The starting design is a 75-residue minibinder set against a DUF7716 domain-containing protein from the Burkholderia cepacia complex.

Target: MPSVDFKNRTCTIDDFIALVRAKADRAEGYDPTCLYDVYGEDTDGDDFRVAQTIYVGDTVQVDDDDRAIYPEPVSALGYVFRYSCEHFQDVVDLACRQKPDASIEDIVRCLNHFGRYDDFLDLDAGPSPE

Starting binder: SRRERRRRKELIFARIRKYLPDYRIVSLRAPPGDPPSRVRVRRRDAPDGEEAPIVIDVTQPKAERLARLDEVRRR

The predicted pose of the binder on its target:
Amino acid sequence: MPSVDFKNRTCTIDDFIALVRAKADRAEGYDPTCLYDVYGEDTDGDDFRVAQTIYVGDTVQVDDDDRAIYPEPVSALGYVFRYSCEHFQDVVDLACRQKPDASIEDIVRCLNHFGRYDDFLDLDAGPSPE
Amino acid sequence: SRRERRRRKELIFARIRKYLPDYRIVSLRAPPGDPPSRVRVRRRDAPDGEEAPIVIDVTQPKAERLARLDEVRRR
Repeated sequence: MPSVDFKNRTCTIDDFIALVRAKADRAEGYDPTCLYDVYGEDTDGDDFRVAQTIYVGDTVQVDDDDRAIYPEPVSALGYVFRYSCEHFQDVVDLACRQKPDASIEDIVRCLNHFGRYDDFLDLDAGPSPE
Repeated sequence: SRRERRRRKELIFARIRKYLPDYRIVSLRAPPGDPPSRVRVRRRDAPDGEEAPIVIDVTQPKAERLARLDEVRRR
């Protein structure tokens, strides 16, 4: 029920952040069919870069042996899980609440900080590269 | 390793979606000293103002994790 068809394709993280910021990736109520995961290239640091290509699509599944099952297009790209929709949405929303004019760079820093530490970056604590 | 932490996260979300479809994982600021092994969930349709999310410790053995998820699903 999102207003924009964003799933099951690649895009830049910049474009996707803008979509999430506008809440166009969500129905107005909770709708399990709106779930997605964010996938990207398997890199050493797992950090996003501005303008990085990502894949946004169907969620990771698990089999009875607790093995992850990726959507076929993700496997074909050689991409790996990078973010759940829940965490991506929460990080973007909190970053924008802290700083309504947050730049793409600010939000990428917040996403990377949460990815590394499982903690939100406090943009209001003053200028910090991390 | 970073790959191992990433694999744990993907499995955590996949398991919670499979066993607790009415819940979402919440990204609340953890209390100081709270380990990253504790995952907090709340009902997807609950109004904001749920003061105490349900805590799941993902470092427990698989059978105990699944039993905990079943208990949460029933409530």

The binder lays its first helix across an acidic surface, where its R3, R6, K9, R15, R17 and K18 form salt bridges and its E10 and F13 pack against the target. On its first strand, R24 and S27 meet target D90, while its second helix reaches target D64 and D66.

Every structure and outcome here is computed, and none is confirmed by experiment. Each round mutates the parent sequence, meaning the best binder so far.

## Round 1: Helix and loop

Q: True or false: compared with the parent sequence, E10Y with P36R changes predicted binding very little.

A: True. Binder E10 hydrogen-bonds to target Y70. Tyrosine gives up that bond, keeps touching target F81 and adds V60, V62 and A68, so nonpolar packing may offset the loss. Neither residue at position 36 makes steady contact.

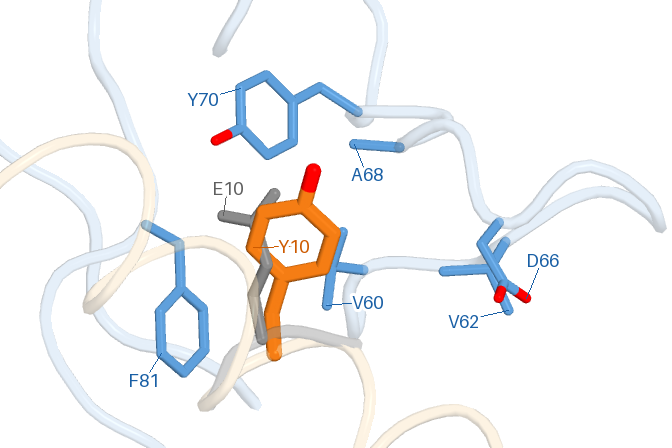
E10Y near target V60, Y70 and F81, with the old side chain gray, the new one orange and target residues blue. Only one of the repeated predictions is pictured each time, with dashes for its possible hydrogen bonds; the description keeps to bonds found in a majority of the models.

## Round 2: Positions 6, 26 and 65

Q: Is the R6L, V26Y, R65K variant predicted to bind worse than the parent sequence?

A: No, it is about equivalent. L6 loses the salt bridges to target D42 and D46 but still rests on F81 and R82. K65 drops the bridge to target D66, and position 26 only grazes target D90 either way. These bridges appear dispensable here.

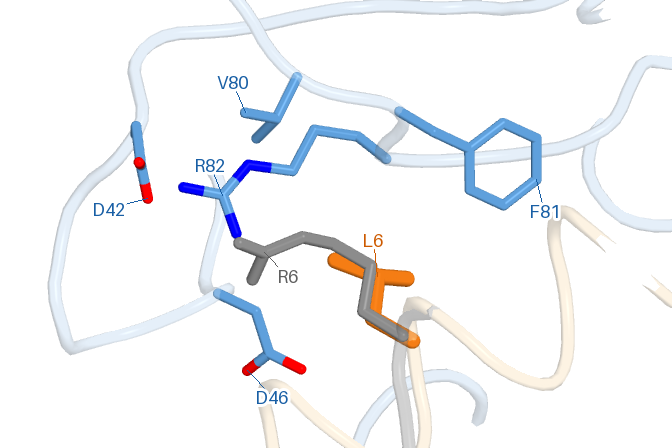
R6L beside target D42, D46, F81 and R82.

## Round 3: Positions 2, 13 and 27

Q: Could you check whether R2E, F13N and S27A give the target a stronger partner?

A: No, the prediction is an equivalent one. E2 bonds to the backbone of target D46 but sits near its like charge. N13 keeps target S84 while losing E86 and H87. A27 loses serine's side-chain bond to target D90 and gains packing on F114. These changes may cancel.

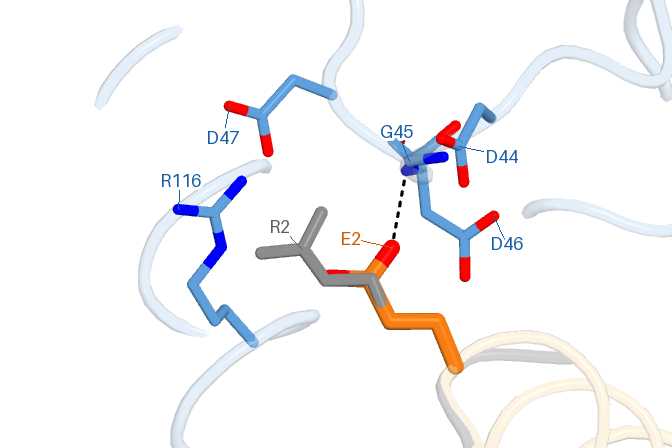
R2E with target G45, D46 and R116.

## Round 4: Positions 6, 11 and 24

Q: Were the binder to carry R6D, L11Y and R24Y, how would it fare?

A: Likely on par with the parent sequence. Reversing the charge at position 6 swaps bridges to target D42 and D46 for one to R82. Y11 leaves target A68 to hydrogen-bond with D66, while Y24 loses target E86 and D90. The new contacts may compensate.

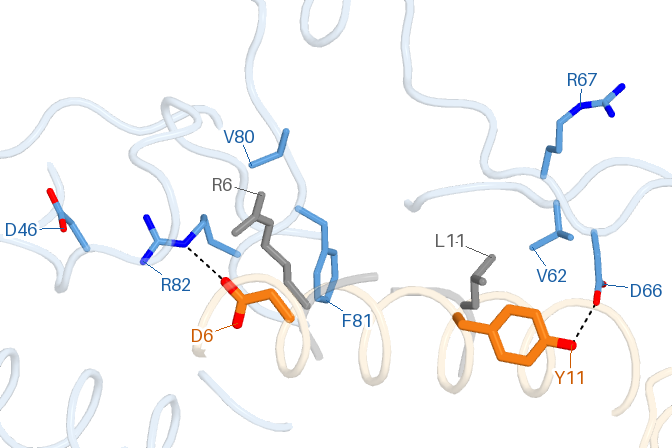
R6D and L11Y near target D46, D66 and R82.

## Round 5: The first strand

Q: True or false: R24L with S27H changes predicted binding very little.

A: False; it deteriorates. Binder R24 and S27 both hold target D90, whereas leucine cannot form a salt bridge and histidine merely brushes it. Binder R44 also loses its bridge to target E86. Releasing both holds on D90 together is a plausible cause.

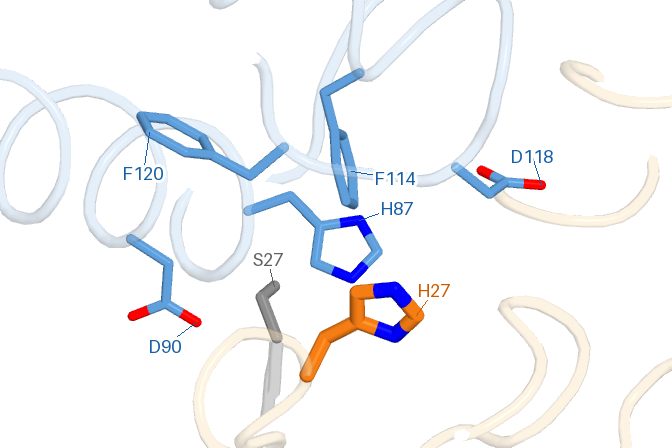
S27H near target H87, D90 and F120.

## Round 6: Along the first helix

Q: Is the K9L, E10D, R17M variant predicted to bind worse than the parent sequence?

A: Yes, far worse. The binder can no longer be placed reliably, so there are no new contacts to read. In the parent, K9 pairs with target D118, E10 with target Y70, and R17 with target D37 and E86. Removing two positive charges from an acidic interface is a reasonable suspect.

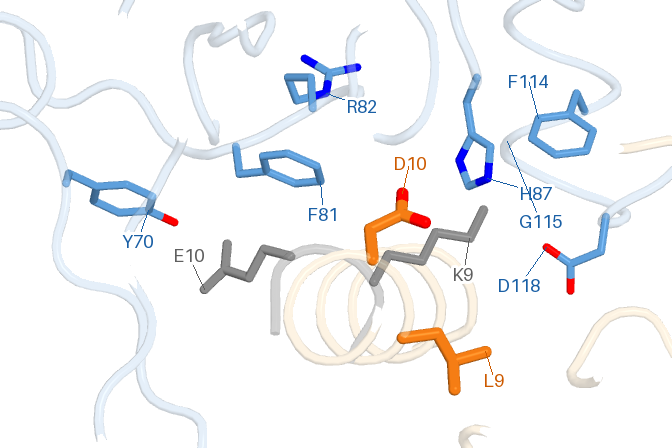
E10D and K9L with target Y70, F81 and D118.

## Round 7: Adjacent arginines

Q: Could you check whether R5E and R6F make a stronger partner than the parent sequence?

A: No, an equivalent one is predicted. Binder R5 has only a glancing contact with target R116 to lose. F6 packs against target R82 without bridging D42 and D46, again suggesting that position 6 is permissive.

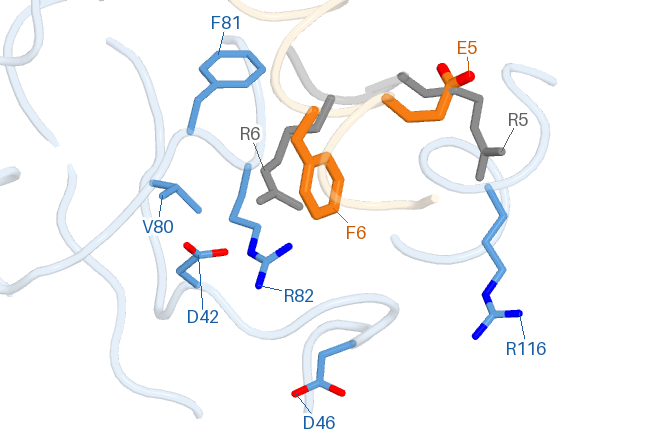
R6F and R5E near target D42, D46, R82 and R116.

## Round 8: Positions 2 and 61

Q: Were the binder to carry R2E and P61D, how would it fare?

A: Likely better, and this becomes the parent sequence. Binder R2 sits near target R116, and glutamate turns that repulsion into a salt bridge. D61 makes no steady contact, but binder L28 gains packing on target D90, V91 and L94. Since R2E also appears in the neutral round 3, it cannot take sole credit.

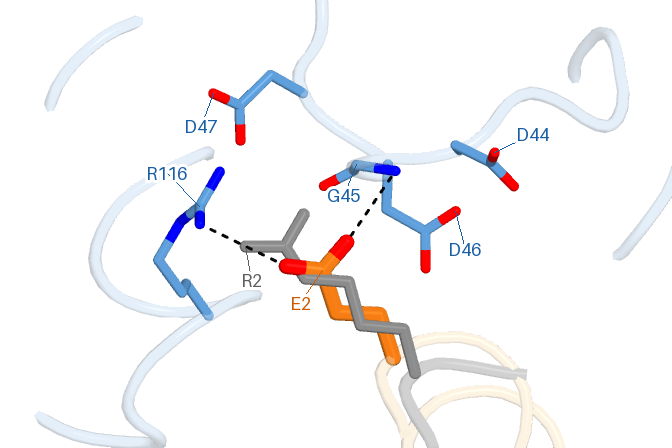
R2E beside target G45 and R116.

## Round 9: Positions 24, 28 and 29

Q: True or false: R24K, L28P and R29L change predicted binding very little.

A: False; it deteriorates. K24 keeps the charge yet loses arginine's bonds to target E86, Q89 and D90. P28, lacking a backbone NH, loses leucine's backbone pairing with target F120, along with most of its packing. L29 trades a bridge to target D122 for contact with H87. Any of these could contribute.

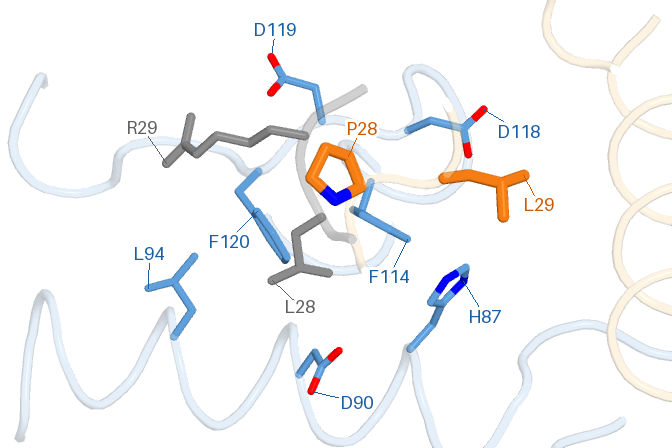
L28P and R29L near target H87, F114 and F120.

## Round 10: Positions 24, 28 and 44

Q: Is the R24E, L28V, R44E variant expected to bind worse than the parent sequence?

A: Yes, by a wide margin. The two arginines bridge to target D90 and E86, while the glutamates touch only target Y30, probably repelled by those acids. The binder shifts, and V28 lacks leucine's contacts with target V91, L94, F114 and F120.

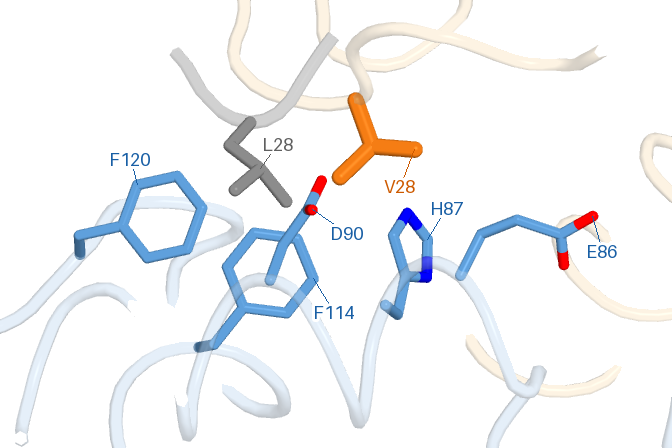
L28V near target E86, H87 and D90, with the old binder laid onto the new pose.

## Round 11: Strand neighbours

Q: Could you check whether R24F and I25R give the target a stronger partner?

A: No, a far weaker one is predicted. F24 abandons target E86, Q89 and D90 for Y30. R25 picks up a bridge to target D90, but binder L28 and R29 lose target F120 and D122. Moving the arginine one place along seems to pull the strand out of position.

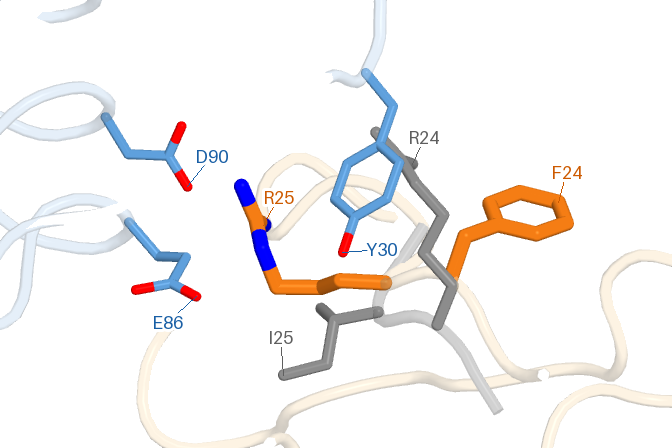
R24F and I25R with target Y30, E86 and D90, the old binder overlaid on the new pose.

## Round 12: Positions 25, 27 and 60

Q: Were the binder to carry I25V, S27H and Q60D, how would it fare?

A: Likely better, and all three are carried forward. The contacts do not explain it, as none of the new residues engages the target firmly. Unlike in round 5, binder R24 is retained, and S27 has no bond to target D90 to lose.

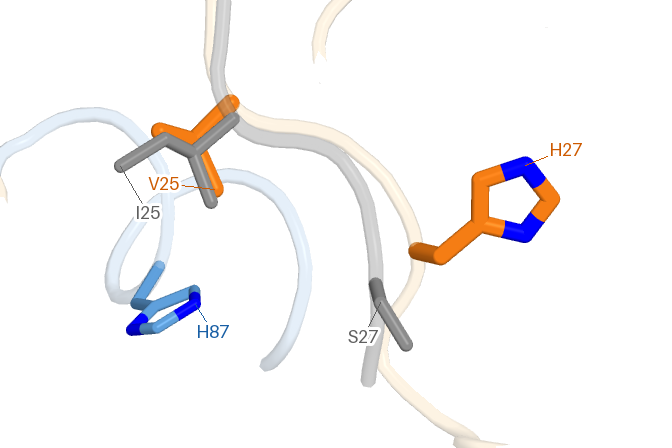
I25V and S27H beside target H87.

## Round 13: Both helices

Q: True or false: A14M, K18N and R65H change predicted binding very little.

A: False; it deteriorates sharply. N18 loses lysine's packing on target V62, and H65 loses the bridge to target D66. M14 spreads from target V60 onto Q61 and V62, so touching more is no guarantee of a gain. Round 2 tolerates losing the same bridge, which points tentatively to positions 14 and 18.

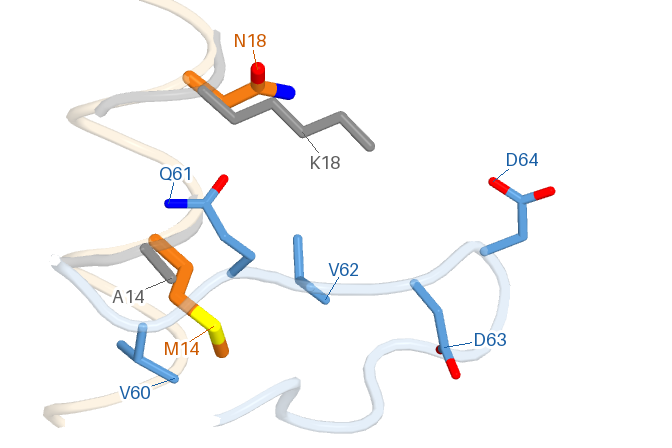
A14M and K18N against target V60, Q61 and V62.

## Round 14: Positions 5 and 10

Q: Is the R5K, E10D variant predicted to bind worse than the parent sequence?

A: No, it is equivalent. K5 loses arginine's links to target R116 and D118, but the shorter D10 still bonds to target Y70 and lies against F81. This suggests E10D is not the main trouble in round 6, although the parent differs.

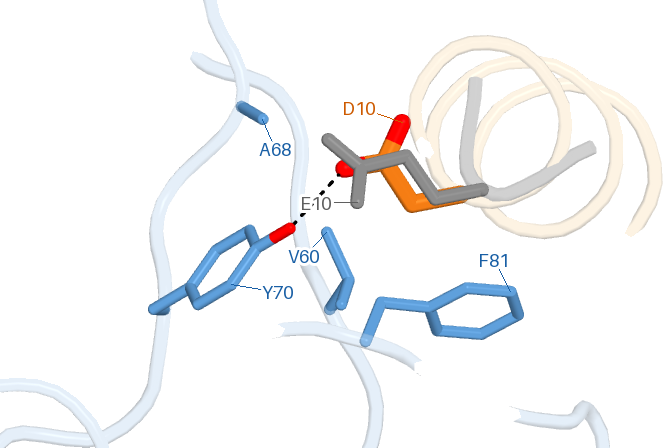
E10D with target V60, Y70 and F81.

## Round 15: Positions 9, 11 and 17

Q: Could you check whether K9R, L11R and R17Q make a stronger partner?

A: No, a weaker one is predicted. R9 keeps the bridge to target D118 and adds F114, while position 11 stays marginal. Q17 hydrogen-bonds to target T59 but, being neutral, forfeits the bridges to D37 and E86, the likeliest cost.

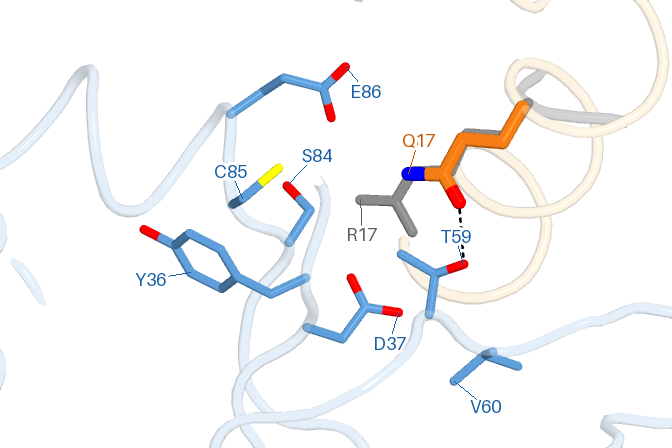
R17Q near target D37, T59 and E86.

## Round 16: Positions 27, 29 and 61

Q: Were the binder to carry H27S, R29P and D61P, how would it fare?

A: Likely worse than the parent sequence. S27 regains a bond to target D90, but P29 loses arginine's packing on target F120 and its bridge to D122. Binder R5 also releases target R116 and D118. Position 61 makes no steady contact either way, so any effect there is probably indirect.

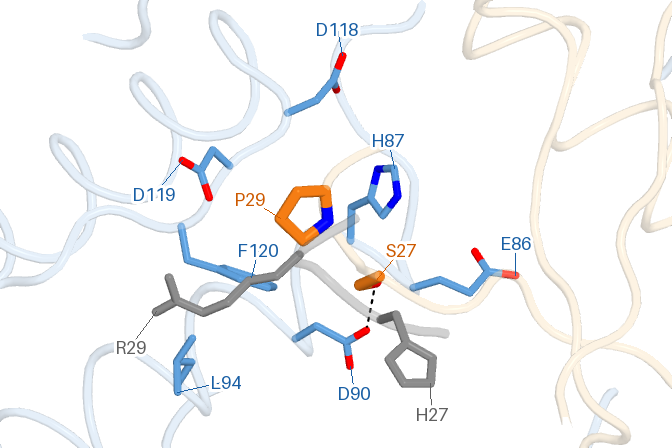
R29P and H27S near target D90, D119 and F120.

## Round 17: Positions 30, 41 and 62

Q: True or false: A30V, V41I and K62R change predicted binding very little.

A: False; it improves, giving a new parent sequence. V30 gains a backbone hydrogen bond to target D118, and nearby binder H27 settles against target F114. R62 keeps lysine's bond to the backbone of target D64, and I41 stays off the interface. Branched valine may favor an extended backbone here, though its effect is not isolated.

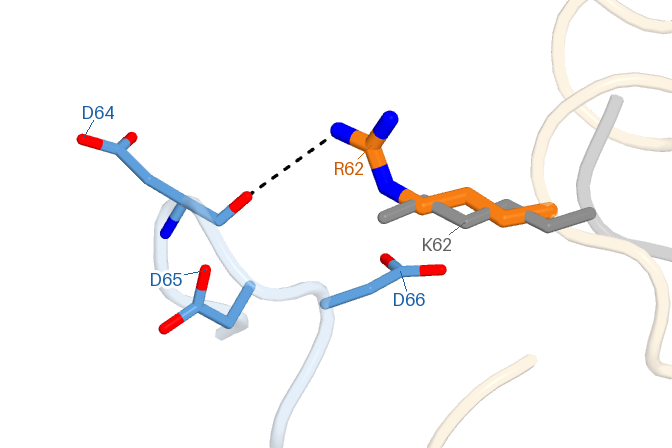
K62R beside target D64, D65 and D66.

## Round 18: Positions 17, 30 and 50

Q: Is the R17Q, V30A, E50P variant predicted to bind worse than the parent sequence?

A: Yes, far worse. Q17 again loses the bridges to target D37 and E86. A30 loses the backbone bond to target D118, and binder H27 and L28 lose hydrogen bonds too. Position 50 has no steady contact. Helix and strand appear to loosen together.

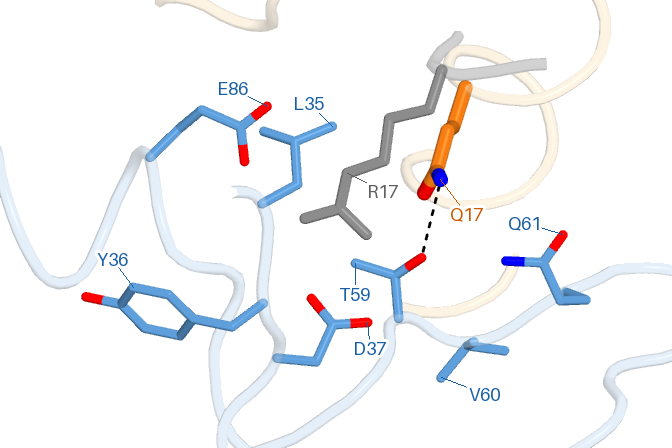
R17Q with target L35, D37, T59 and E86.

## What the target wants

The best design comes from round 17. It carries R2E, I25V, S27H, A30V, V41I, Q60D, P61D and K62R, has a confidently modelled interface, and is predicted to bind far better than the start.

Final binder: SERERRRRKELIFARIRKYLPDYRVVHLRVPPGDPPSRVRIRRRDAPDGEEAPIVIDVTDDRAERLARLDEVRRR

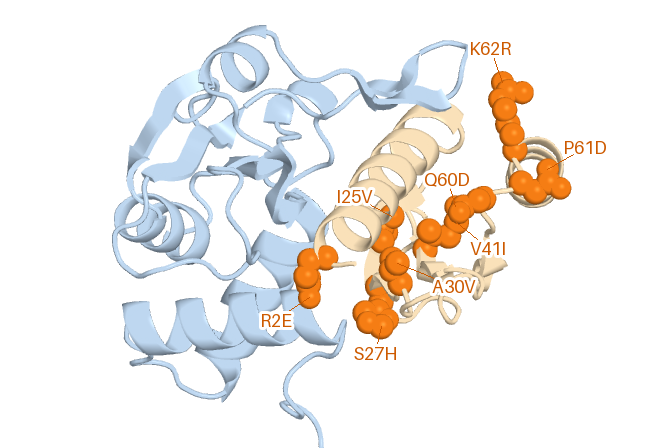
The final complex, with the target pale blue, the binder pale orange and side chains that differ from the start as orange spheres.

The predictions favor well-placed positive charges, although every round combines mutations, so individual roles remain inferences. The strongest cases are binder R17, pairing with target D37 and E86, and binder R24, holding target E86 and D90. Every variant lacking R17 fares worse, as do all but one lacking R24. Overall charge is a poor guide, since two improvements add acidic residues.

Along binder positions 27 to 30, the predictions favor a chain that can hydrogen-bond to the target around H87 and D118, with leucine, arginine and valine at 28 to 30. The binder's first helix is best left with a basic residue at 9 and with A14 and K18 in place. Position 10 accepts either acid or tyrosine, and positions 5 and 6 tolerate varied chemistry.

The predictions disfavor neutralizing binder position 17, placing acids at 24 and 44, putting proline at 28 or 29, and combining a bulkier residue at 14 with a shorter one at 18.